# Fitting a nanobody to a cofactor biosynthesis protein

How does a binder reach a few hydrophobic side chains surrounded by carboxylates, amides and exposed backbone? Covering the nonpolar surface is favorable, but every polar group buried along the way needs a partner to replace its water. That is the problem at this site on the dinitrogenase iron-molybdenum cofactor biosynthesis protein from Methanohalophilus, where strands, loops and a helix meet.

Target sequence: MKICITSKNNTSDSEIETRFGRTPYFIIADTENGEFEAVGNPAAGATGGAGIQAAQEVAKMKADVLITGNVGPNAYEVLSTAGIEVVTTSGVSVKEAIEQYNNGTLGKVSGPTAKAHAGMGRGQGRGGKK

Starting nanobody (VHH): DVQLQASGGGSVQAGGSLRLSCVASQNVSDFLFHGWYRQVPGSQRERVALIFAGIEHYAGSVEGRFTISRDNAKNSIYLQMNNLKPEDSAVYYCRAGDDGKYWGQGTQVTVSS

Structure prediction before any mutation:
Amino acid sequence: MKICITSKNNTSDSEIETRFGRTPYFIIADTENGEFEAVGNPAAGATGGAGIQAAQEVAKMKADVLITGNVGPNAYEVLSTAGIEVVTTSGVSVKEAIEQYNNGTLGKVSGPTAKAHAGMGRGQGRGGKK
Amino acid sequence: DVQLQASGGGSVQAGGSLRLSCVASQNVSDFLFHGWYRQVPGSQRERVALIFAGIEHYAGSVEGRFTISRDNAKNSIYLQMNNLKPEDSAVYYCRAGDDGKYWGQGTQVTVSS
């Protein structure tokens, strides 16, 4: 199983990034292969459509699960169509989020968690850098 | 750095059992990843068993025969190998870390017919 986590930095101790589309990093944890990898989000610098582009990147990585904070309706459509389970949390590290998911203590999401315009109220431009 | 020391290998007849141990130089109980791999000469190292965030995973060829476990008080990872077969003969390596970057040096297991 591949778990993708949006993260402010590139380590297991990094705090979850709650903004899906412009997250600085995706953390990929492959539970069957024992792999843990941090990948820069190419959508963080997108001039528009960062949520959709980020969702496409998650699908391209063949993630089974996405752990994040908020997902807009267009990004959720891409993730849902790709069969990716979306789970939300905040205020925890990547490591804590993975542990909470495996314990079954994270809330599952059956739809977008951000209003269309409110979820896109981050404006045009680049995401945070390290 | 974390150092991992694997031991418990040896020679055993088919159908026999062995228990591998991997002792860490410091506390590894909070790591996300703990695993065992094996390698036959001329082949790539293959995954045998792992614990990732508390979930156990096994290669299909060893499922039902091998059990991975931890003793956090002893900073140790174990592999109980039952009903051993000649195809289980390999060098066994332990692995650990939140990103799985620490490796042991390996211990030889030889299973004879």

The structures here are predicted, and every verdict on binding is computed from their interfaces, not measured. Numbering is sequential along each chain and follows no antibody scheme. All substitutions are in the nanobody, and each variant is built on and compared with the working design, the best so far.

## 1. F33W/F52K/D98N

The nanobody's F33, in CDR1, lies against target G34, and F52, in CDR2, covers target A29 and T31. In CDR3, D98 hydrogen-bonds to target S12 and forms a salt bridge with target K95. With all three replaced, computed binding goes down. No reliable pose emerges, though placing a charge against nonpolar surface and removing an ion pair could both be costly.

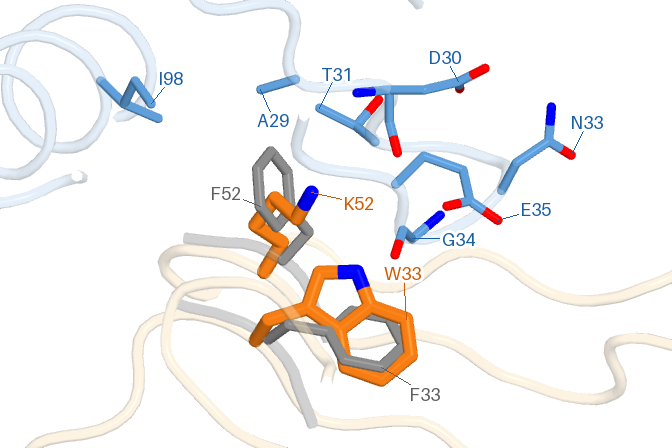
F52K and F33W laid onto the earlier pose, with old side chains gray, new ones orange and target residues, including A29, T31 and G34, blue. In every panel, a dashed line is a polar contact in that particular model; the text follows the consensus of the predictions, so the two can differ.

## 2. F33W/I55T/D98E

The tryptophan returns beside target G34, D98 is lengthened near target S12 and K95, and threonine replaces CDR2's I55, which rests on target N102. This variant comes out behind in the prediction. Its placement is uncertain, but keeping the charge at 98 is evidently not enough to carry the combination.

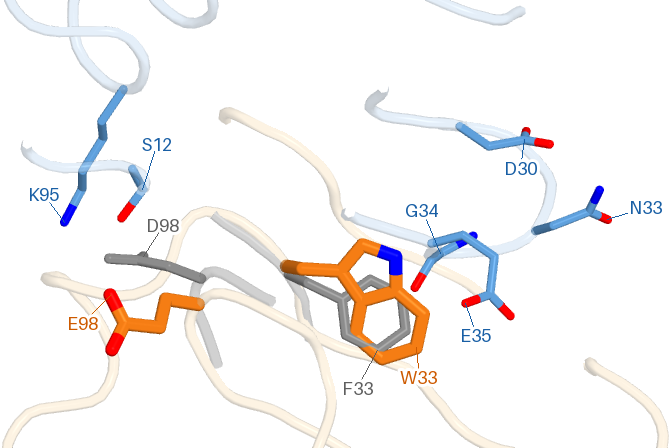
D98E and F33W overlaid on the earlier pose, near target S12, G34 and K95.

## 3. F52Y/D98E/D99S

The ring over target A29 and T31 gains a hydroxyl, D98 again becomes glutamate, and CDR3's D99, against target F36, shrinks to serine. The set is predicted to be deleterious. Without a dependable complex, the contacts offer no explanation.

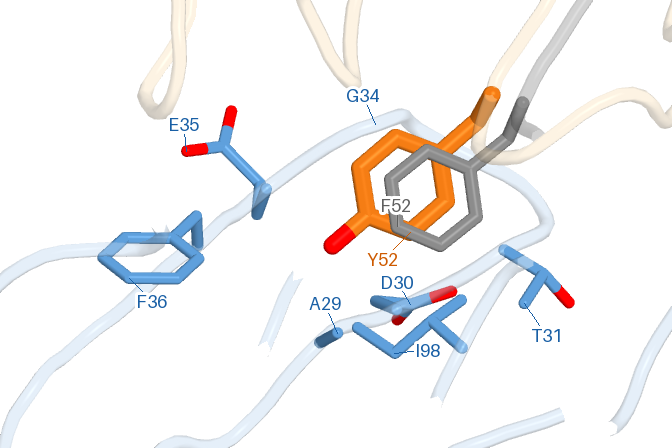
F52Y beside target A29, T31 and I98.

## 4. L50K/F52T/A53D

Three nonpolar CDR2 residues turn polar or charged: L50 touches target N33, F52 covers target A29 and T31, and A53 makes a backbone hydrogen bond to target N102. Computed binding falls, so the starting sequence remains the working design. The model finds no convincing arrangement; perhaps this loop needs some hydrophobic character.

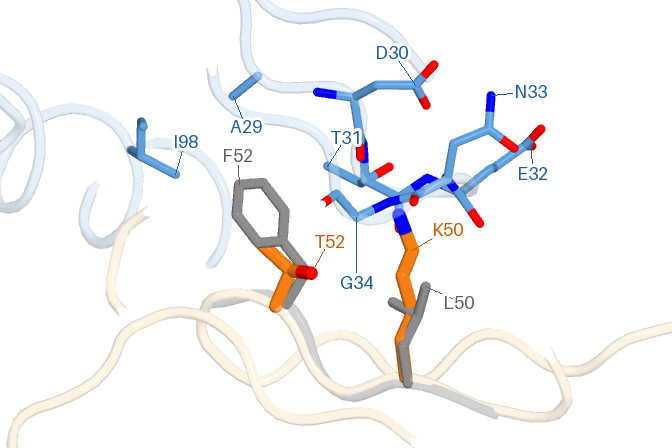
F52T and L50K on the earlier pose, with target A29, T31 and N33.

## 5. F33I/G54N/D99N

Isoleucine replaces the ring on target G34. Asparagine replaces both CDR2's G54, which has no consistent contact, and D99, which meets target F36. The variant comes out ahead in the prediction and becomes the working design.

I33 and N99 keep the same partners, and N54 still has none. Nanobody L32 gains target F36 but leaves E99, nanobody L50 leaves target N33, and nanobody D30 loses its backbone hydrogen bond to target K95. Removing a carboxylate near an acidic surface may help, but no substitution is isolated.

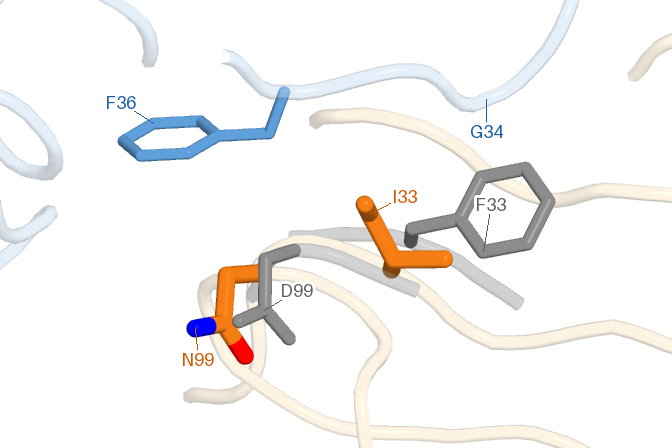
F33I and D99N with target G34 and F36.

## 6. L50Y/F52K/D98L

In the working design, L50 contacts target G34, F52 spans target A29, T31, G34 and I98, and D98 only grazes target S12 and F36. Replacing them sends computed binding sharply down, with no trustworthy pose. Lysine at the largely nonpolar contact of position 52 is again a suspect, though only one of three.

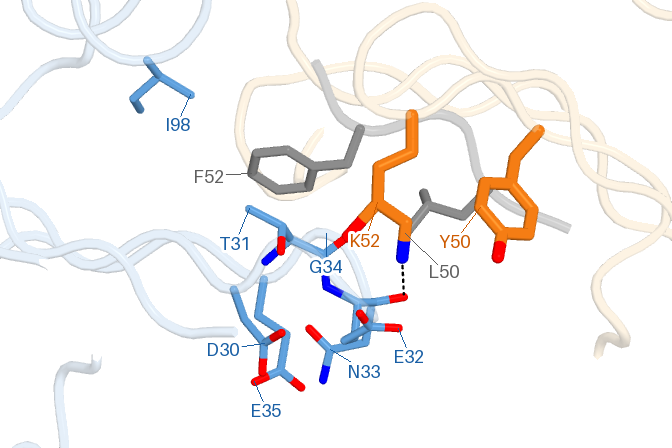
F52K and L50Y near target T31, G34 and I98.

## 7. L32F/R95S/N99H

CDR1's L32 and CDR3's N99 both lean on target F36, while CDR3's R95 hydrogen-bonds to the backbone of target G34. The prediction puts this variant far behind and cannot place it securely. Serine probably lacks the reach for arginine's bond, and the two new rings may add crowding.

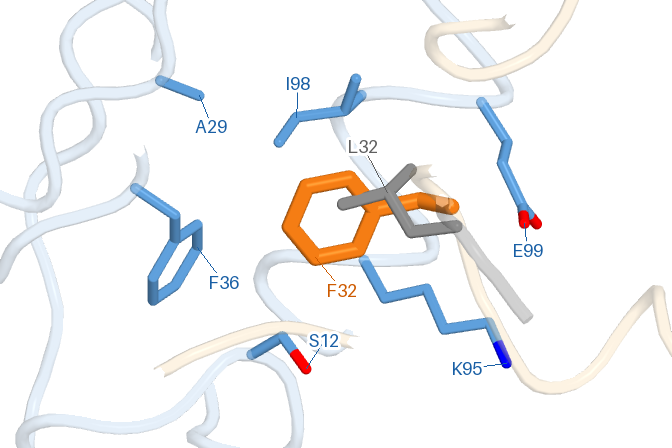
L32F among target S12, F36, K95 and I98.

## 8. F52L

A single substitution trades the ring over target A29, T31, G34 and I98 for a smaller aliphatic side chain. It is predicted to be strongly deleterious. No clear binding mode remains, which suggests that, with these neighbors, leucine cannot replace the ring's packing.

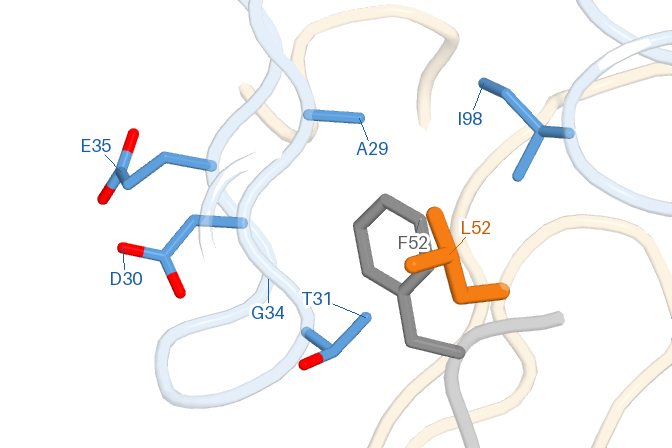
F52L facing target A29, T31, G34 and I98.

## 9. I55V/D98Y/N99I

I55, now just brushing target N102, is trimmed. D98, at the edge of target S12 and F36, and N99, on that same F36, become more hydrophobic. Computed binding drops steeply, and the complex is too uncertain to assign a cause.

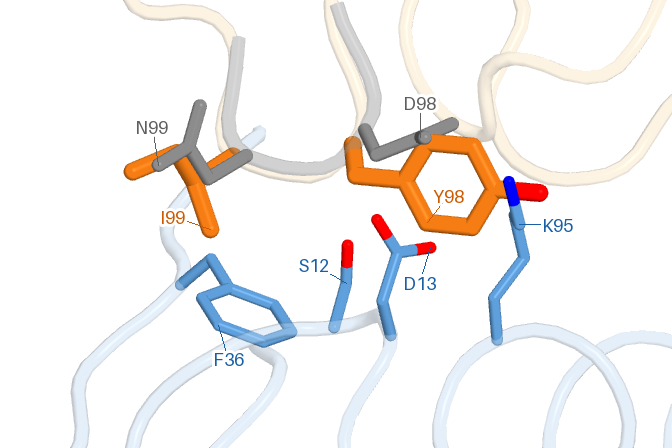
D98Y and N99I superposed on the earlier pose, near target S12, F36 and K95.

## 10. F52L/I55K/H57Y

Leucine again replaces F52 over target A29, T31, G34 and I98. Two marginal CDR2 contacts change with it: I55 by target N102 and H57 by target T31. Computed binding goes up substantially, and this becomes the working design.

L52 keeps target A29 and I98 and adds a backbone hydrogen bond to target N102. K55 settles against that asparagine, and Y57 against target T31. Framework R47 now engages target E32 and the T31 backbone, and nanobody D30 regains its bond to target K95. Since F52L alone loses badly, its effect depends on context. Possibly one or both new neighbors let the loop sit in a way that suits leucine.

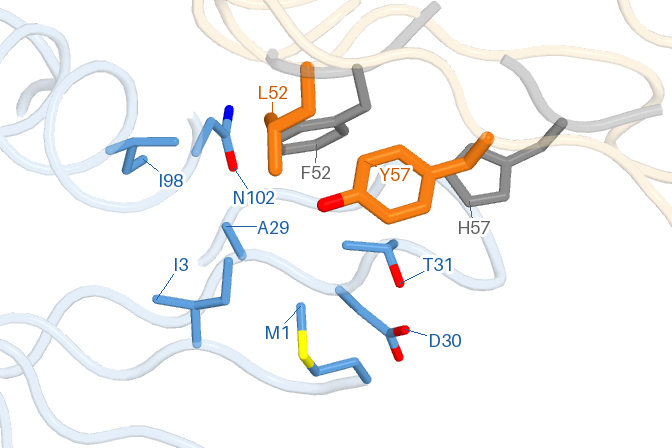
F52L and H57Y with target A29, T31, I98 and N102.

## 11. L32Y

Tyrosine replaces a leucine now nestled among target S12, F36, K95 and I98. The variant lands far behind in the prediction, without a credible pose. A rigid ring with a polar tip is probably too much for this enclosed position.

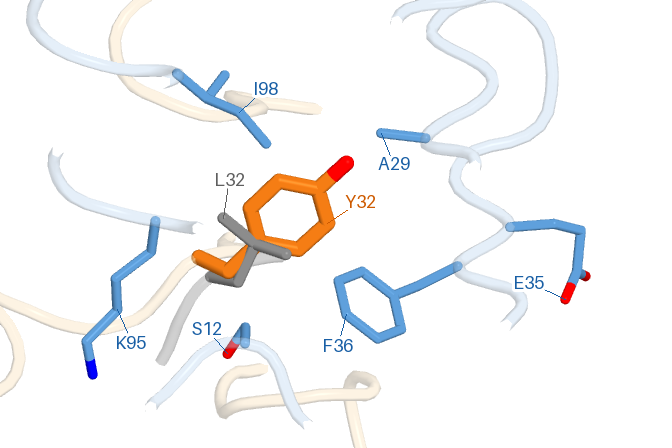
L32Y amid target S12, F36, K95 and I98.

## 12. L50Y

Here tyrosine replaces the leucine lying on target T31 and G34. Computed binding goes down.

Y50 hydrogen-bonds to the backbone of target T31 and E32 and touches N33 and G34. However, framework Y37 loses its bond to the target N33 backbone, and nanobody L32 leaves target S12. Nanobody S29 takes over the bond to target K95, while nanobody D30 approaches the like charge of target D13. The local gains seem to be paid for by a shift across the interface.

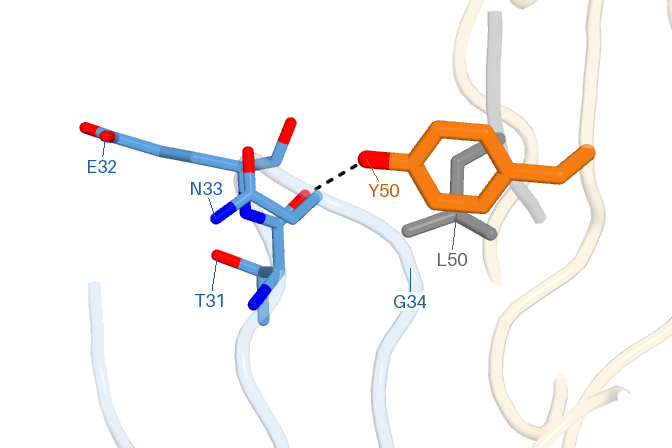
L50Y alongside target T31, E32, N33 and G34.

## 13. F31Y/L50Y/N54K

L50Y is joined by substitutions at CDR1's F31, which skims target K95, and at N54, which now rests on target E99 and hydrogen-bonds to target N102 and N103. The trio is predicted to be very deleterious. No firm pose results; losing the amide's bonds may compound the cost of Y50.

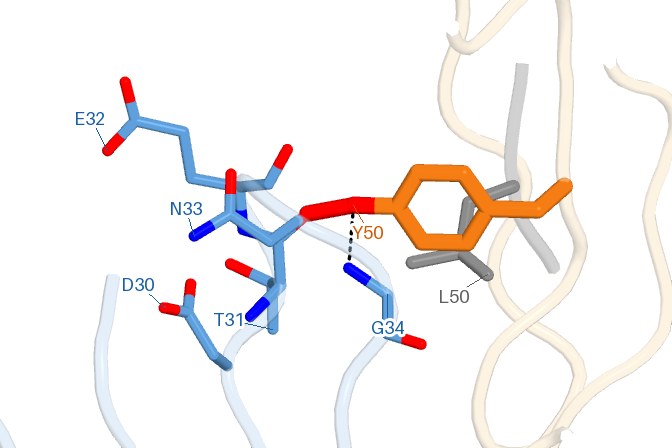
L50Y near target residues D30 through G34.

## 14. L50S/N54K/R95T

L50 shrinks over target T31 and G34, and N54 again gives up its amide by the target helix. Threonine replaces R95, which bonds to the target G34 backbone and now pairs with target E35. Computed binding plunges, leaving the geometry unresolved. Plausibly, too many anchors go at once.

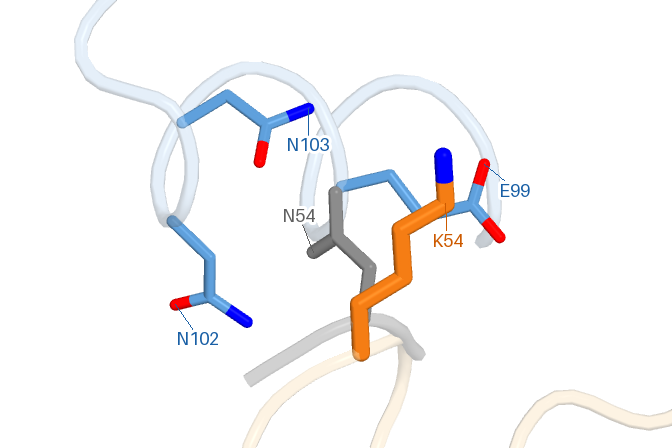
N54K beside target E99, N102 and N103.

## 15. F31L/L32G/N99W

F31 becomes smaller near target K95, L32 loses its side chain among target S12, F36, K95 and I98, and N99 grows against target F36. This variant trails by a wide margin in the prediction. It has no reliable pose, but emptying the space at position 32 is a likely contributor.

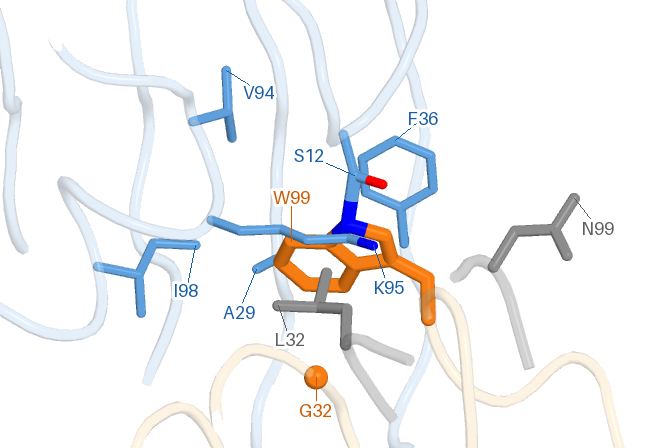
N99W and L32G with target S12, F36, K95 and I98.

## 16. L52A/R95E/N99D

L52 is cut back from target A29 and I98, R95 reverses charge beside target G34 and E35, and N99 reverts to aspartate at target F36. The predicted effect is strongly deleterious, with no settled complex. Lost packing and repulsion from the acidic surface are both reasonable explanations.

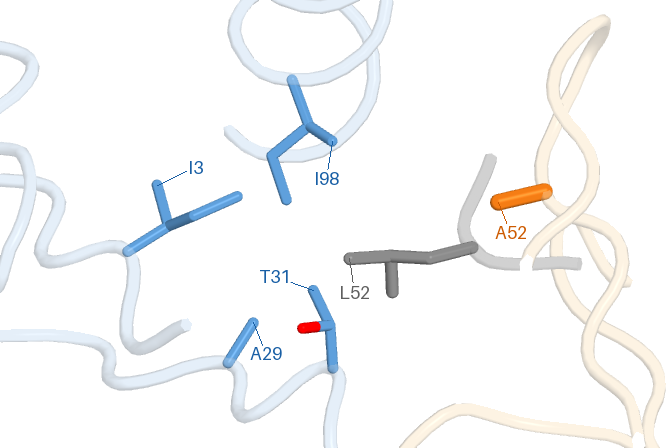
L52A placed on the earlier pose, near target I3, A29, T31 and I98.

## 17. N99L

The amide against target F36 gives way to a hydrocarbon of similar size. The substitution is predicted to be beneficial and enters the working design.

L99 reaches along the target strand to touch F36, E37 and A38. Nanobody I33 takes over from L32 on target F36, nanobody L50 leaves target G34, and framework Y37 moves its hydrogen bond from target N33 to G34. Leucine probably covers this strand without the cost of burying an amide. The earlier isoleucine and tryptophan came with other substitutions, so neither tests that idea cleanly.

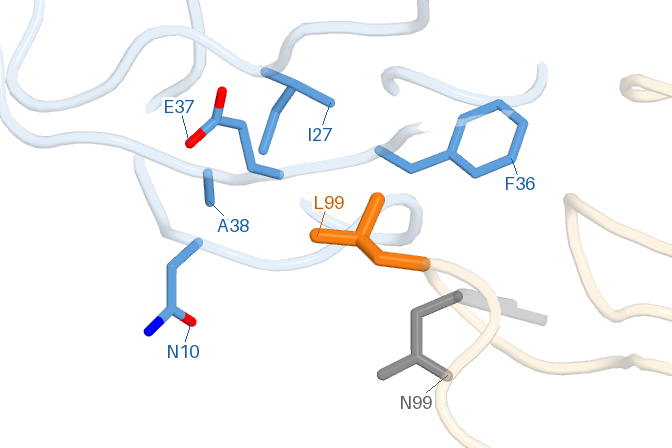
N99L with target F36, E37 and A38.

## 18. L32V/A53V/K55A

All three positions meet the target helix: L32 touches target K95 and I98 as well as loop residue S12, A53 touches target I98, and K55 lies on target N102. The variant comes out behind in the prediction.

V53 spreads across target K95, I98 and E99, A55 retains its partner, and nanobody D30 gains a salt bridge to target K95. V32, however, exchanges target S12 and I98 for F36, and framework Y37 shifts back to target N33. The added contacts may come with a poorer overall fit, though they do not identify a culprit.

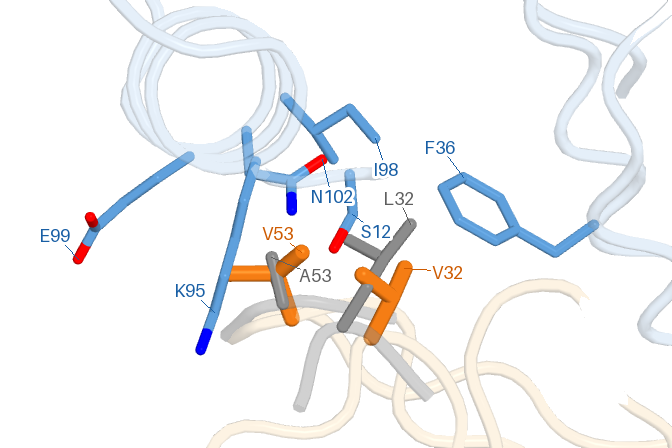
A53V and L32V near target F36, K95, I98 and E99.

## What the target asks of a binder

The best design is variant 17, which carries F33I/F52L/G54N/I55K/H57Y/D99L relative to the start. Its computed binding is far above the starting level, and its interface is modelled with confidence.

Final sequence: DVQLQASGGGSVQAGGSLRLSCVASQNVSDFLIHGWYRQVPGSQRERVALILANKEYYAGSVEGRFTISRDNAKNSIYLQMNNLKPEDSAVYYCRAGDLGKYWGQGTQVTVSS

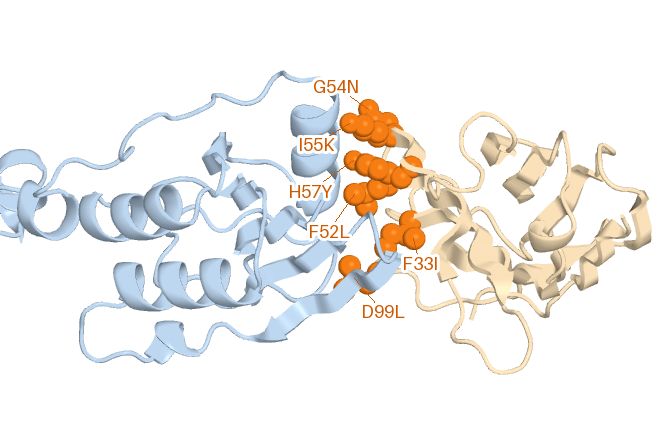
The final complex, with the target pale blue, the nanobody pale orange and side chains that differ from the start as orange spheres.

The predictions favor medium-sized aliphatic side chains on the nonpolar patches: nanobody L32 against target K95 and I98, L52 over target A29 and I98, and I33 and L99 on target F36. Single substitutions support leucine at 32, 50 and 99. Leucine at 52 is favored only in the company of K55 and Y57.

Around this core, the favored design supplies polar partners. Nanobody Y37, R47 and R95 bond to the backbone between target T31 and G34, N54 bonds to target N102 and N103, and D98 bonds to target S12. None of these is tested alone.

The predictions argue against tyrosine at nanobody 32 or 50 and, less directly, against shrinking 32, putting polar side chains at 52, removing R95 or adding acid to CDR3. Extra hydrogen bonds at one position are no guarantee of better computed binding when the rest of the interface must move to accommodate them.